A nanobody against the Pet c 1-like allergen of Syzygium oleosum

The surface our nanobody covers on the Pet c 1-like allergen of Syzygium oleosum has two main parts: a long helix near the end of the chain, and a neighbouring, largely hydrophobic stretch where another helix runs out into a loop. Charged residues border both.

The target sequence is: MAQLVKAENRSKDQLVWVVELQSSAEKVYDFYKKKCYEFPKIMPLVLLKVELVSGERNCVGSVRRWTFVDDKCGSLKDTVEAINDEEKSITWALLDGEVLKKLYKSLKVEYQFTAKDKGCTATVTLTFEKKGDGFPEPAKCGEVIKSMLLAVDAYLLTH

The starting nanobody is: QVQLQESGGGLVQAGGSLRLSCAASGTTFRILDAGWYRQAPGKEREFVATISIGDSTRYADSVKGRFTISRDNAKNTVYLQMNSLKPEDTAVYYCAVAALILTRDPYIELYWGQGTQVTVSS

Computed backbone of the complex, before any changes:
Amino acid sequence: MAQLVKAENRSKDQLVWVVELQSSAEKVYDFYKKKCYEFPKIMPLVLLKVELVSGERNCVGSVRRWTFVDDKCGSLKDTVEAINDEEKSITWALLDGEVLKKLYKSLKVEYQFTAKDKGCTATVTLTFEKKGDGFPEPAKCGEVIKSMLLAVDAYLLTH
Amino acid sequence: QVQLQESGGGLVQAGGSLRLSCAASGTTFRILDAGWYRQAPGKEREFVATISIGDSTRYADSVKGRFTISRDNAKNTVYLQMNSLKPEDTAVYYCAVAALILTRDPYIELYWGQGTQVTVSS
């Protein structure tokens, strides 16, 4: 279920999704921390490749290029802005791509994986600054992010 | 192995509608993502629509508002409802499915159907 958290600041907003997963928090966190380069194998209709552009693989400051199968979507770059092993949280900040070119001054996604009796809860916070008042909120980004989480969960349950 | 069978193509007048179906069958599997693609004579295959495991949809600009992708997981079937058809929609339509194959060593593989002809007359 997605929850909109409206910021009282004039230029910054957040969208929050809570996604229930069957895999453990440890497995999903490990995938997002160390195995994001495997996303094209999990989502072959969406992603052609994910590749390291600069920095050290799987570390804060690494820059990755995500290339979509659909040529019209092109590619985007992000960086790993933060990793917190105790909280099982990771923040990715967008560096370029069509959404920054056209819609947003900034866009970040934070994943937080919280253990449950069975499985985990993924709390996804999308923090963004629109280029102007008339620009849309990034709800579609949240749908893609949720789909990625569900695909990873389905994959991990077989491994 | 998964086999995909498209159906529902045919000849229709401009402005008409068709509903394509793509039935997946085979050994134990789960559909993760699915999509429809099309290829007109002498052209490269192009994206039409996708639906994700989370039911998020994406459409080519040329079909937005006219085509709707959907799926029925209980039947392992993916659909494309095509309304307000135009002559430029004439093509062979292919279903694609990213399936999780549930063998003793599970894996994900992309499967393609054989295609179904859609012809839109002016």

All the structures and effects we discuss come from a structure prediction model, and real binding may differ.

At the start, the binder's CDR2 loop lies along the target's long helix from Lys140 to Ala151, and its Arg58 forms a salt bridge with target Asp70. CDR3 spans both parts of the site, reaching target Thr158 as well as Ile42, Pro44 and Leu45. Each design mutates the best binder so far, which we call the incumbent, and is compared with it.

We begin with Arg30 to Ala in CDR1 and Ser52 to Thr in CDR2. The arginine grazes target Ala154, and the serine hydrogen bonds to target Ser147. Predicted affinity falls, so the starting design stays. Thr52 keeps the hydrogen bond and packs against target Met43, but binder Tyr37 loses target Leu45, and binder Ile108 trades target Pro44 for Lys41. The binder may have shifted, and either mutation could be responsible.

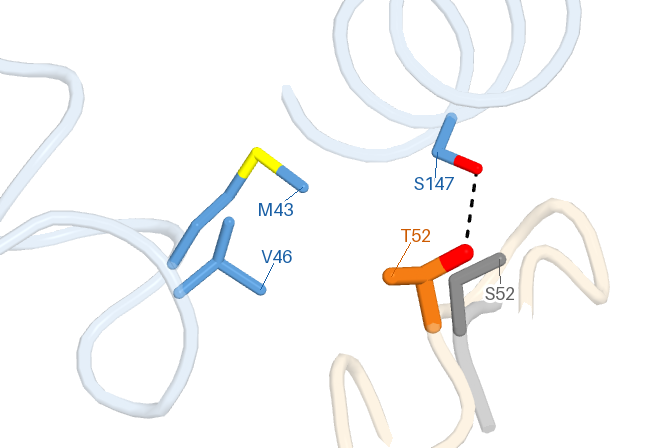
Ser52 to Thr, with the old side chain in gray, the new one in orange, and target Met43, Val46 and Ser147 in blue. These views use one predicted model apiece and draw its polar contacts as dashes; the description keeps to bonds found in a majority of the models.

In CDR3 we try Leu102 to Asp and Ile108 to Val. The leucine rests on target Thr158, the isoleucine on target Ile42 and Pro44. Predicted affinity rises, and this design becomes the incumbent. Both new residues keep the old partners, while binder Leu100 gains target Tyr155 and binder Ile53 loses Ser147. Perhaps a polar residue suits the end of the helix, or the smaller valine lets the loop settle; we cannot separate the two.

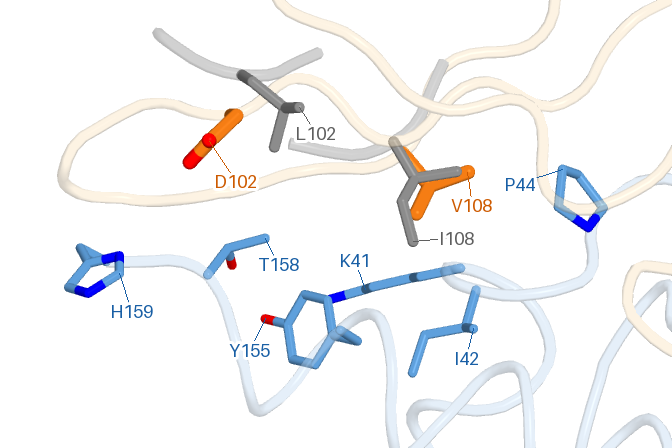
Leu102 to Asp and Ile108 to Val, with target Ile42, Pro44, Tyr155 and Thr158.

Next is Ser52 to Met alone, replacing the hydroxyl that bonds to target Ser147. The result is a rise in predicted affinity, and the methionine is carried forward. It lies against target Val46, Val144 and Ser147, and binder Ile53 gains a backbone hydrogen bond to Ser147. A long, flexible, nonpolar side chain probably helps by bridging the target's loop and helix, with the lost hydrogen bond made up next door.

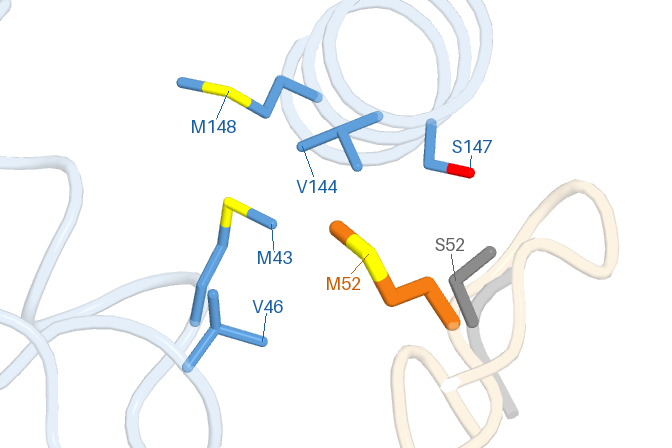
Ser52 to Met among target Met43, Val46, Val144, Ser147 and Met148.

Further along CDR2 come Asp55 to Tyr and Ser56 to Phe. The aspartate only brushes target Ser147, and the serine sits against target Glu143. Here predicted affinity rises, and both mutations join the incumbent. Tyr55 stays marginal, but Phe56 spreads over target Lys140, Glu143 and Val144, and the backbone hydrogen bond to Ser147 passes from binder Ile53 to Gly54. The phenyl ring plausibly covers the valine and the carbon stems of the charged residues, though the tyrosine may contribute too.

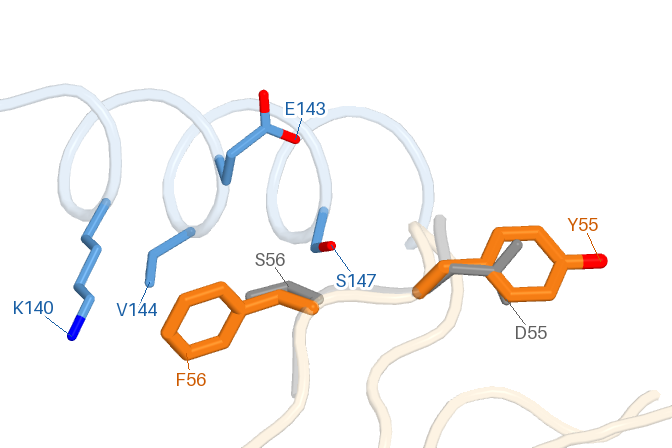
Asp55 to Tyr and Ser56 to Phe beside target Lys140, Glu143, Val144 and Ser147.

Now we pair Leu32 to Met in CDR1 with Pro106 to Asp in CDR3. The leucine contacts target Ile42, and the proline target Thr158 and His159. This pair lowers predicted affinity and is dropped. Met32 lies on target Ala151 and Ala154 instead, while Asp106 meets Tyr155 and hydrogen bonds to His159. Those bonds may not repay the loss of proline's rigidity, or of the leucine's original packing.

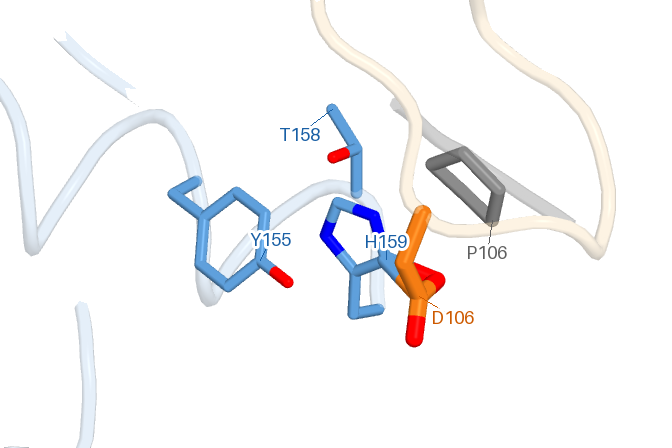
Pro106 to Asp near target Tyr155, Thr158 and His159.

What about Ala96 to Met, at the base of CDR3, where the alanine touches target Leu45? Predicted affinity falls, and we keep the alanine. Methionine contacts the same leucine, but binder Tyr37 loses its hold there, and binder Val108 leaves target Ile42. The extra bulk seems to displace packing that was already in place.

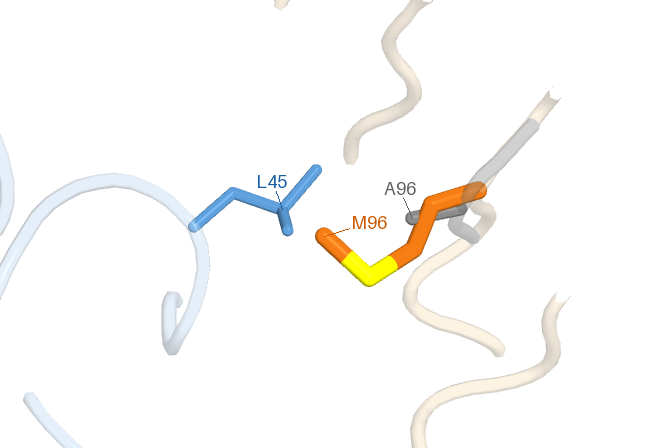
Ala96 to Met next to target Leu45.

Back in CDR2, we take Tyr55 to His and Phe56 to Tyr. The old tyrosine skims target Ser147, and the phenylalanine covers target Lys140, Glu143 and Val144. Predicted affinity falls sharply, leaving the incumbent in place. The model cannot place this binder reliably, so there are no new contacts to read. Burying an added hydroxyl at position 56 could be costly, but the histidine cannot be ruled out.

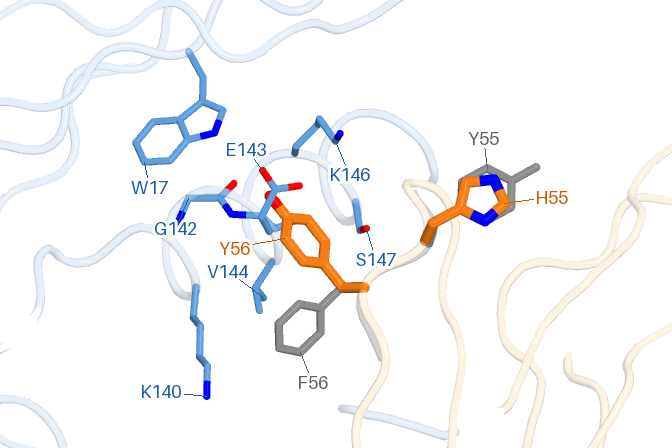
Tyr55 to His and Phe56 to Tyr, laid onto the incumbent's pose near target Lys140, Glu143, Val144 and Ser147.

Another design combines Asp33 to Gly in CDR1 with Gly54 to Ile in CDR2. The aspartate lightly touches target Met43, Leu45 and Val46, and the glycine makes the backbone hydrogen bond to target Ser147. We see a large fall in predicted affinity and keep neither. No dependable pose emerges. Isoleucine may distort a turn that needs glycine, or removing the aspartate may loosen CDR1.

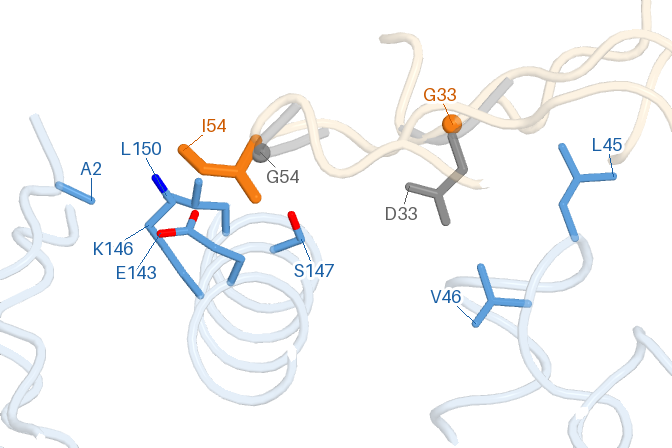
Asp33 to Gly and Gly54 to Ile, overlaid on the incumbent's pose with target Leu45, Val46, Ser147 and Leu150.

Then we try Asp33 to His with Pro106 to Thr. The aspartate sits at the fringe of target Met43, Leu45 and Val46, and the proline leans on target Thr158 and His159. Predicted affinity ends up far below the incumbent's. Yet His33 packs against target Met43, Pro44 and Leu45, and Thr106 adds a hydrogen bond to Thr158. Meanwhile binder Met52 loses target Val46 and binder Ile53 loses Ser147, so the new contacts may come at CDR2's expense.

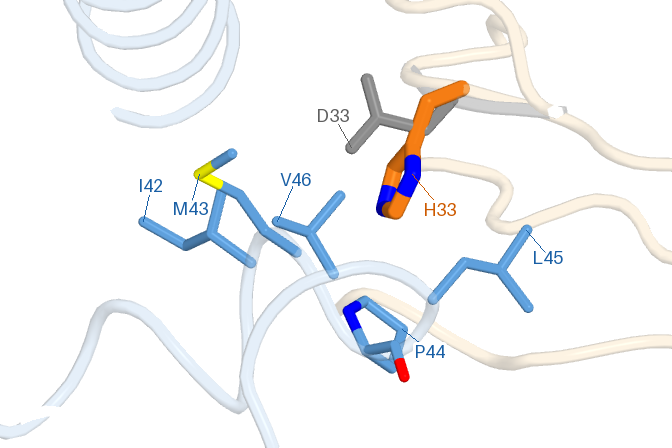
Asp33 to His beside the target stretch from Ile42 to Val46.

Consider Phe56 to Gln with Asp102 to His. The ring lies across target Lys140, Glu143 and Val144, and the aspartate against target Thr158. The incumbent holds, as predicted affinity falls. His102 still reaches Thr158, whereas Gln56 makes only glancing contact with the helix. Lost aromatic packing is the likelier cause, although this design does not isolate it.

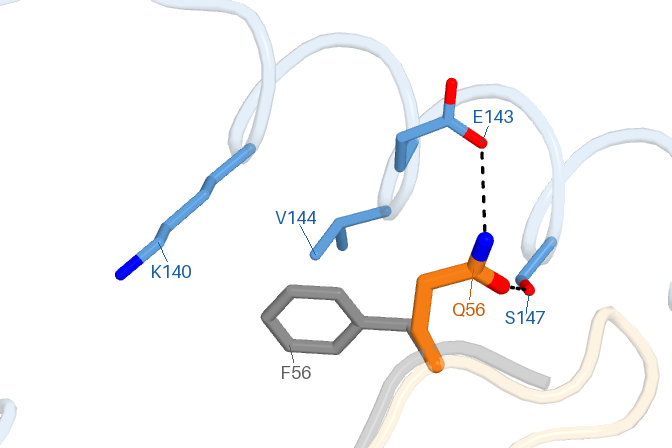
Phe56 to Gln with target Lys140, Glu143, Val144 and Ser147.

Ala34 to Pro changes a CDR1 residue that scarcely reaches target Leu45. Predicted affinity falls a long way, and the alanine stays. Proline makes equally faint contact, and binder Met52 loses target Val46. These contacts hardly explain so large an effect. Proline restricts the backbone and lacks an amide hydrogen, so it may disturb the nanobody's own structure.

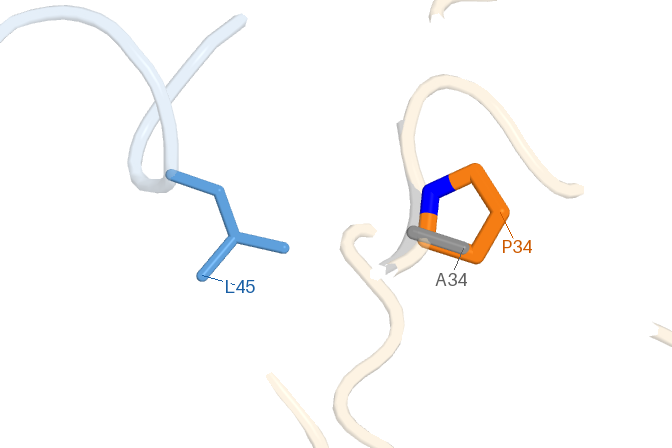
Ala34 to Pro near target Leu45.

With Ile53 to Leu, we alter a CDR2 side chain seated on target Ser147, Leu150 and Ala151. There is a fall in predicted affinity, so isoleucine remains. Leucine keeps only Leu150 of those partners, and binder Gly54 loses its backbone hydrogen bond to Ser147. Since the two side chains are isomers, the position of the branch appears to matter for fitting this helix.

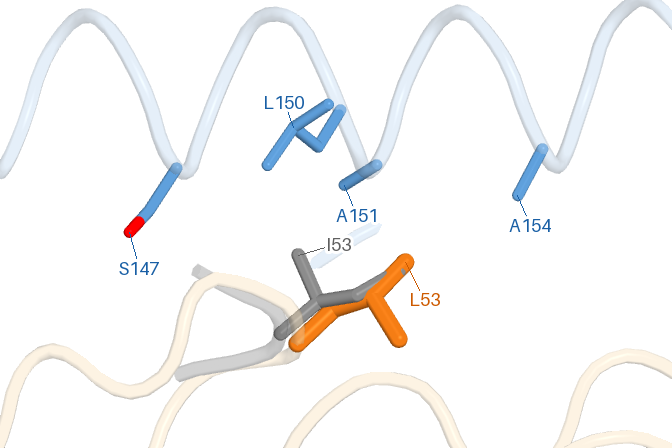
Ile53 to Leu against target Ser147, Leu150, Ala151 and Ala154.

We turn to Arg58 to Leu and Val108 to Met. The arginine forms the salt bridge with target Asp70, and the valine contacts target Ile42. Predicted affinity falls, and both are set aside. Leu58 touches target Cys73 but cannot pair with a charge, and Met108 only grazes target Lys41 and Ile42. Either the missing salt bridge or looser CDR3 packing could account for this.

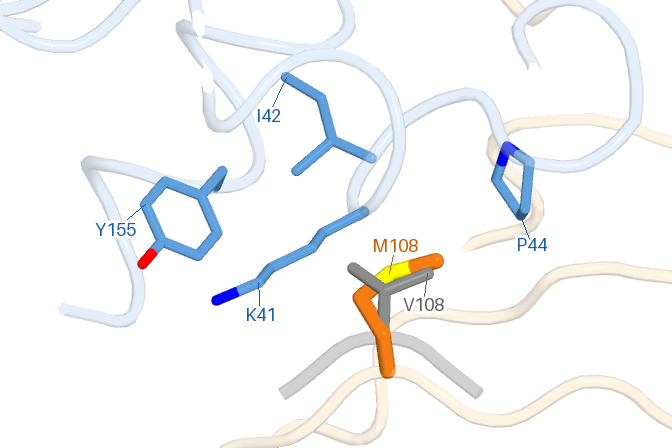
Val108 to Met with target Lys41, Ile42, Pro44 and Tyr155.

Now take Asp33 to Lys and Asp102 to Asn. The first aspartate brushes target Met43, Leu45 and Val46, and the second rests on target Thr158. A steep fall in predicted affinity leaves the incumbent unchanged. The pose is too uncertain to give contacts. A long, positive side chain beside the hydrophobic loop seems more disruptive than the change to asparagine, but that is an inference.

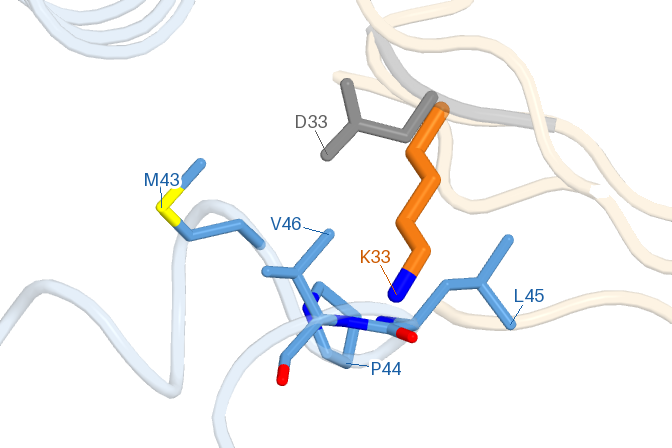
Asp33 to Lys, placed on the incumbent's pose by target Met43, Pro44, Leu45 and Val46.

In CDR3, Ala98 to Phe replaces a methyl group that sits against target Pro44. Predicted affinity falls heavily, and we retain the alanine. The model finds no convincing arrangement for the complex. Most likely the loop approaches the target too closely here to admit a ring.

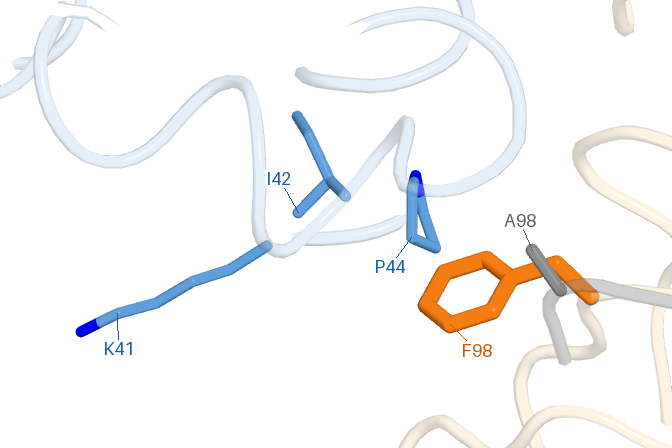
Ala98 to Phe, superimposed on the incumbent's pose with target Lys41, Ile42 and Pro44.

In CDR2 we combine Gly54 to Arg and Phe56 to Glu. The glycine's backbone bonds to target Ser147, and the phenylalanine covers target Lys140, Glu143 and Val144. The fall in predicted affinity is large, and neither is kept. Without a trustworthy pose we can only reason from chemistry: glutamate removes the ring and may repel target Glu143, while arginine may crowd the turn.

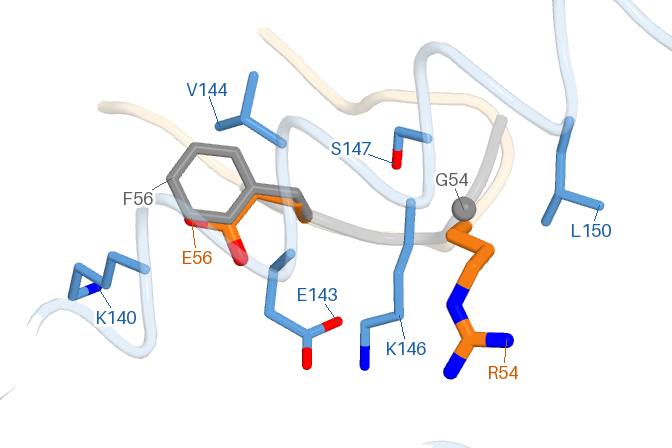
Gly54 to Arg and Phe56 to Glu, laid onto the incumbent's pose near target Lys140, Glu143, Val144 and Ser147.

The best design overall carries Ser52 to Met, Asp55 to Tyr, Ser56 to Phe, Leu102 to Asp and Ile108 to Val. Its predicted affinity is far above that of the start, and its interface is modelled with confidence.

Its sequence is: QVQLQESGGGLVQAGGSLRLSCAASGTTFRILDAGWYRQAPGKEREFVATIMIGYFTRYADSVKGRFTISRDNAKNTVYLQMNSLKPEDTAVYYCAVAALIDTRDPYVELYWGQGTQVTVSS

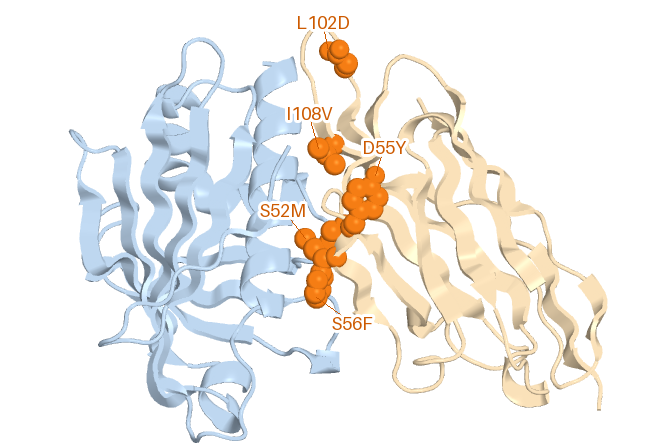
The whole final complex, with the target in pale blue, the binder in pale orange and the side chains that differ from the start as orange spheres.

So what does this target want? Along its long helix, the predictions favor nonpolar packing from CDR2: a flexible Met52 linking target Val46 and Ser147, a branched Ile53 on Leu150 and Ala151, and an aromatic Phe56 over Lys140, Glu143 and Val144. They also favor keeping two polar anchors, the backbone hydrogen bond from binder Gly54 to target Ser147 and the salt bridge from binder Arg58 to target Asp70. Of the retained mutations, only Met52 shows its benefit alone.

Around target Ile42, Pro44 and Leu45, the predictions favor a close fit, with small alanines at binder positions 96 and 98 supported by Leu32, Tyr37, Val108 and Leu110. Binder Leu100, Asp102 and Pro106 cover the helix end around target Thr158. The things to avoid in the binder are bulk at 96 and 98, proline at 34 and leucine at 53. Replacing Asp33, Gly54, Phe56 or Pro106 also looks unfavorable, though that evidence comes from paired mutations. On this surface, an added contact or hydrogen bond is not enough by itself to raise predicted affinity.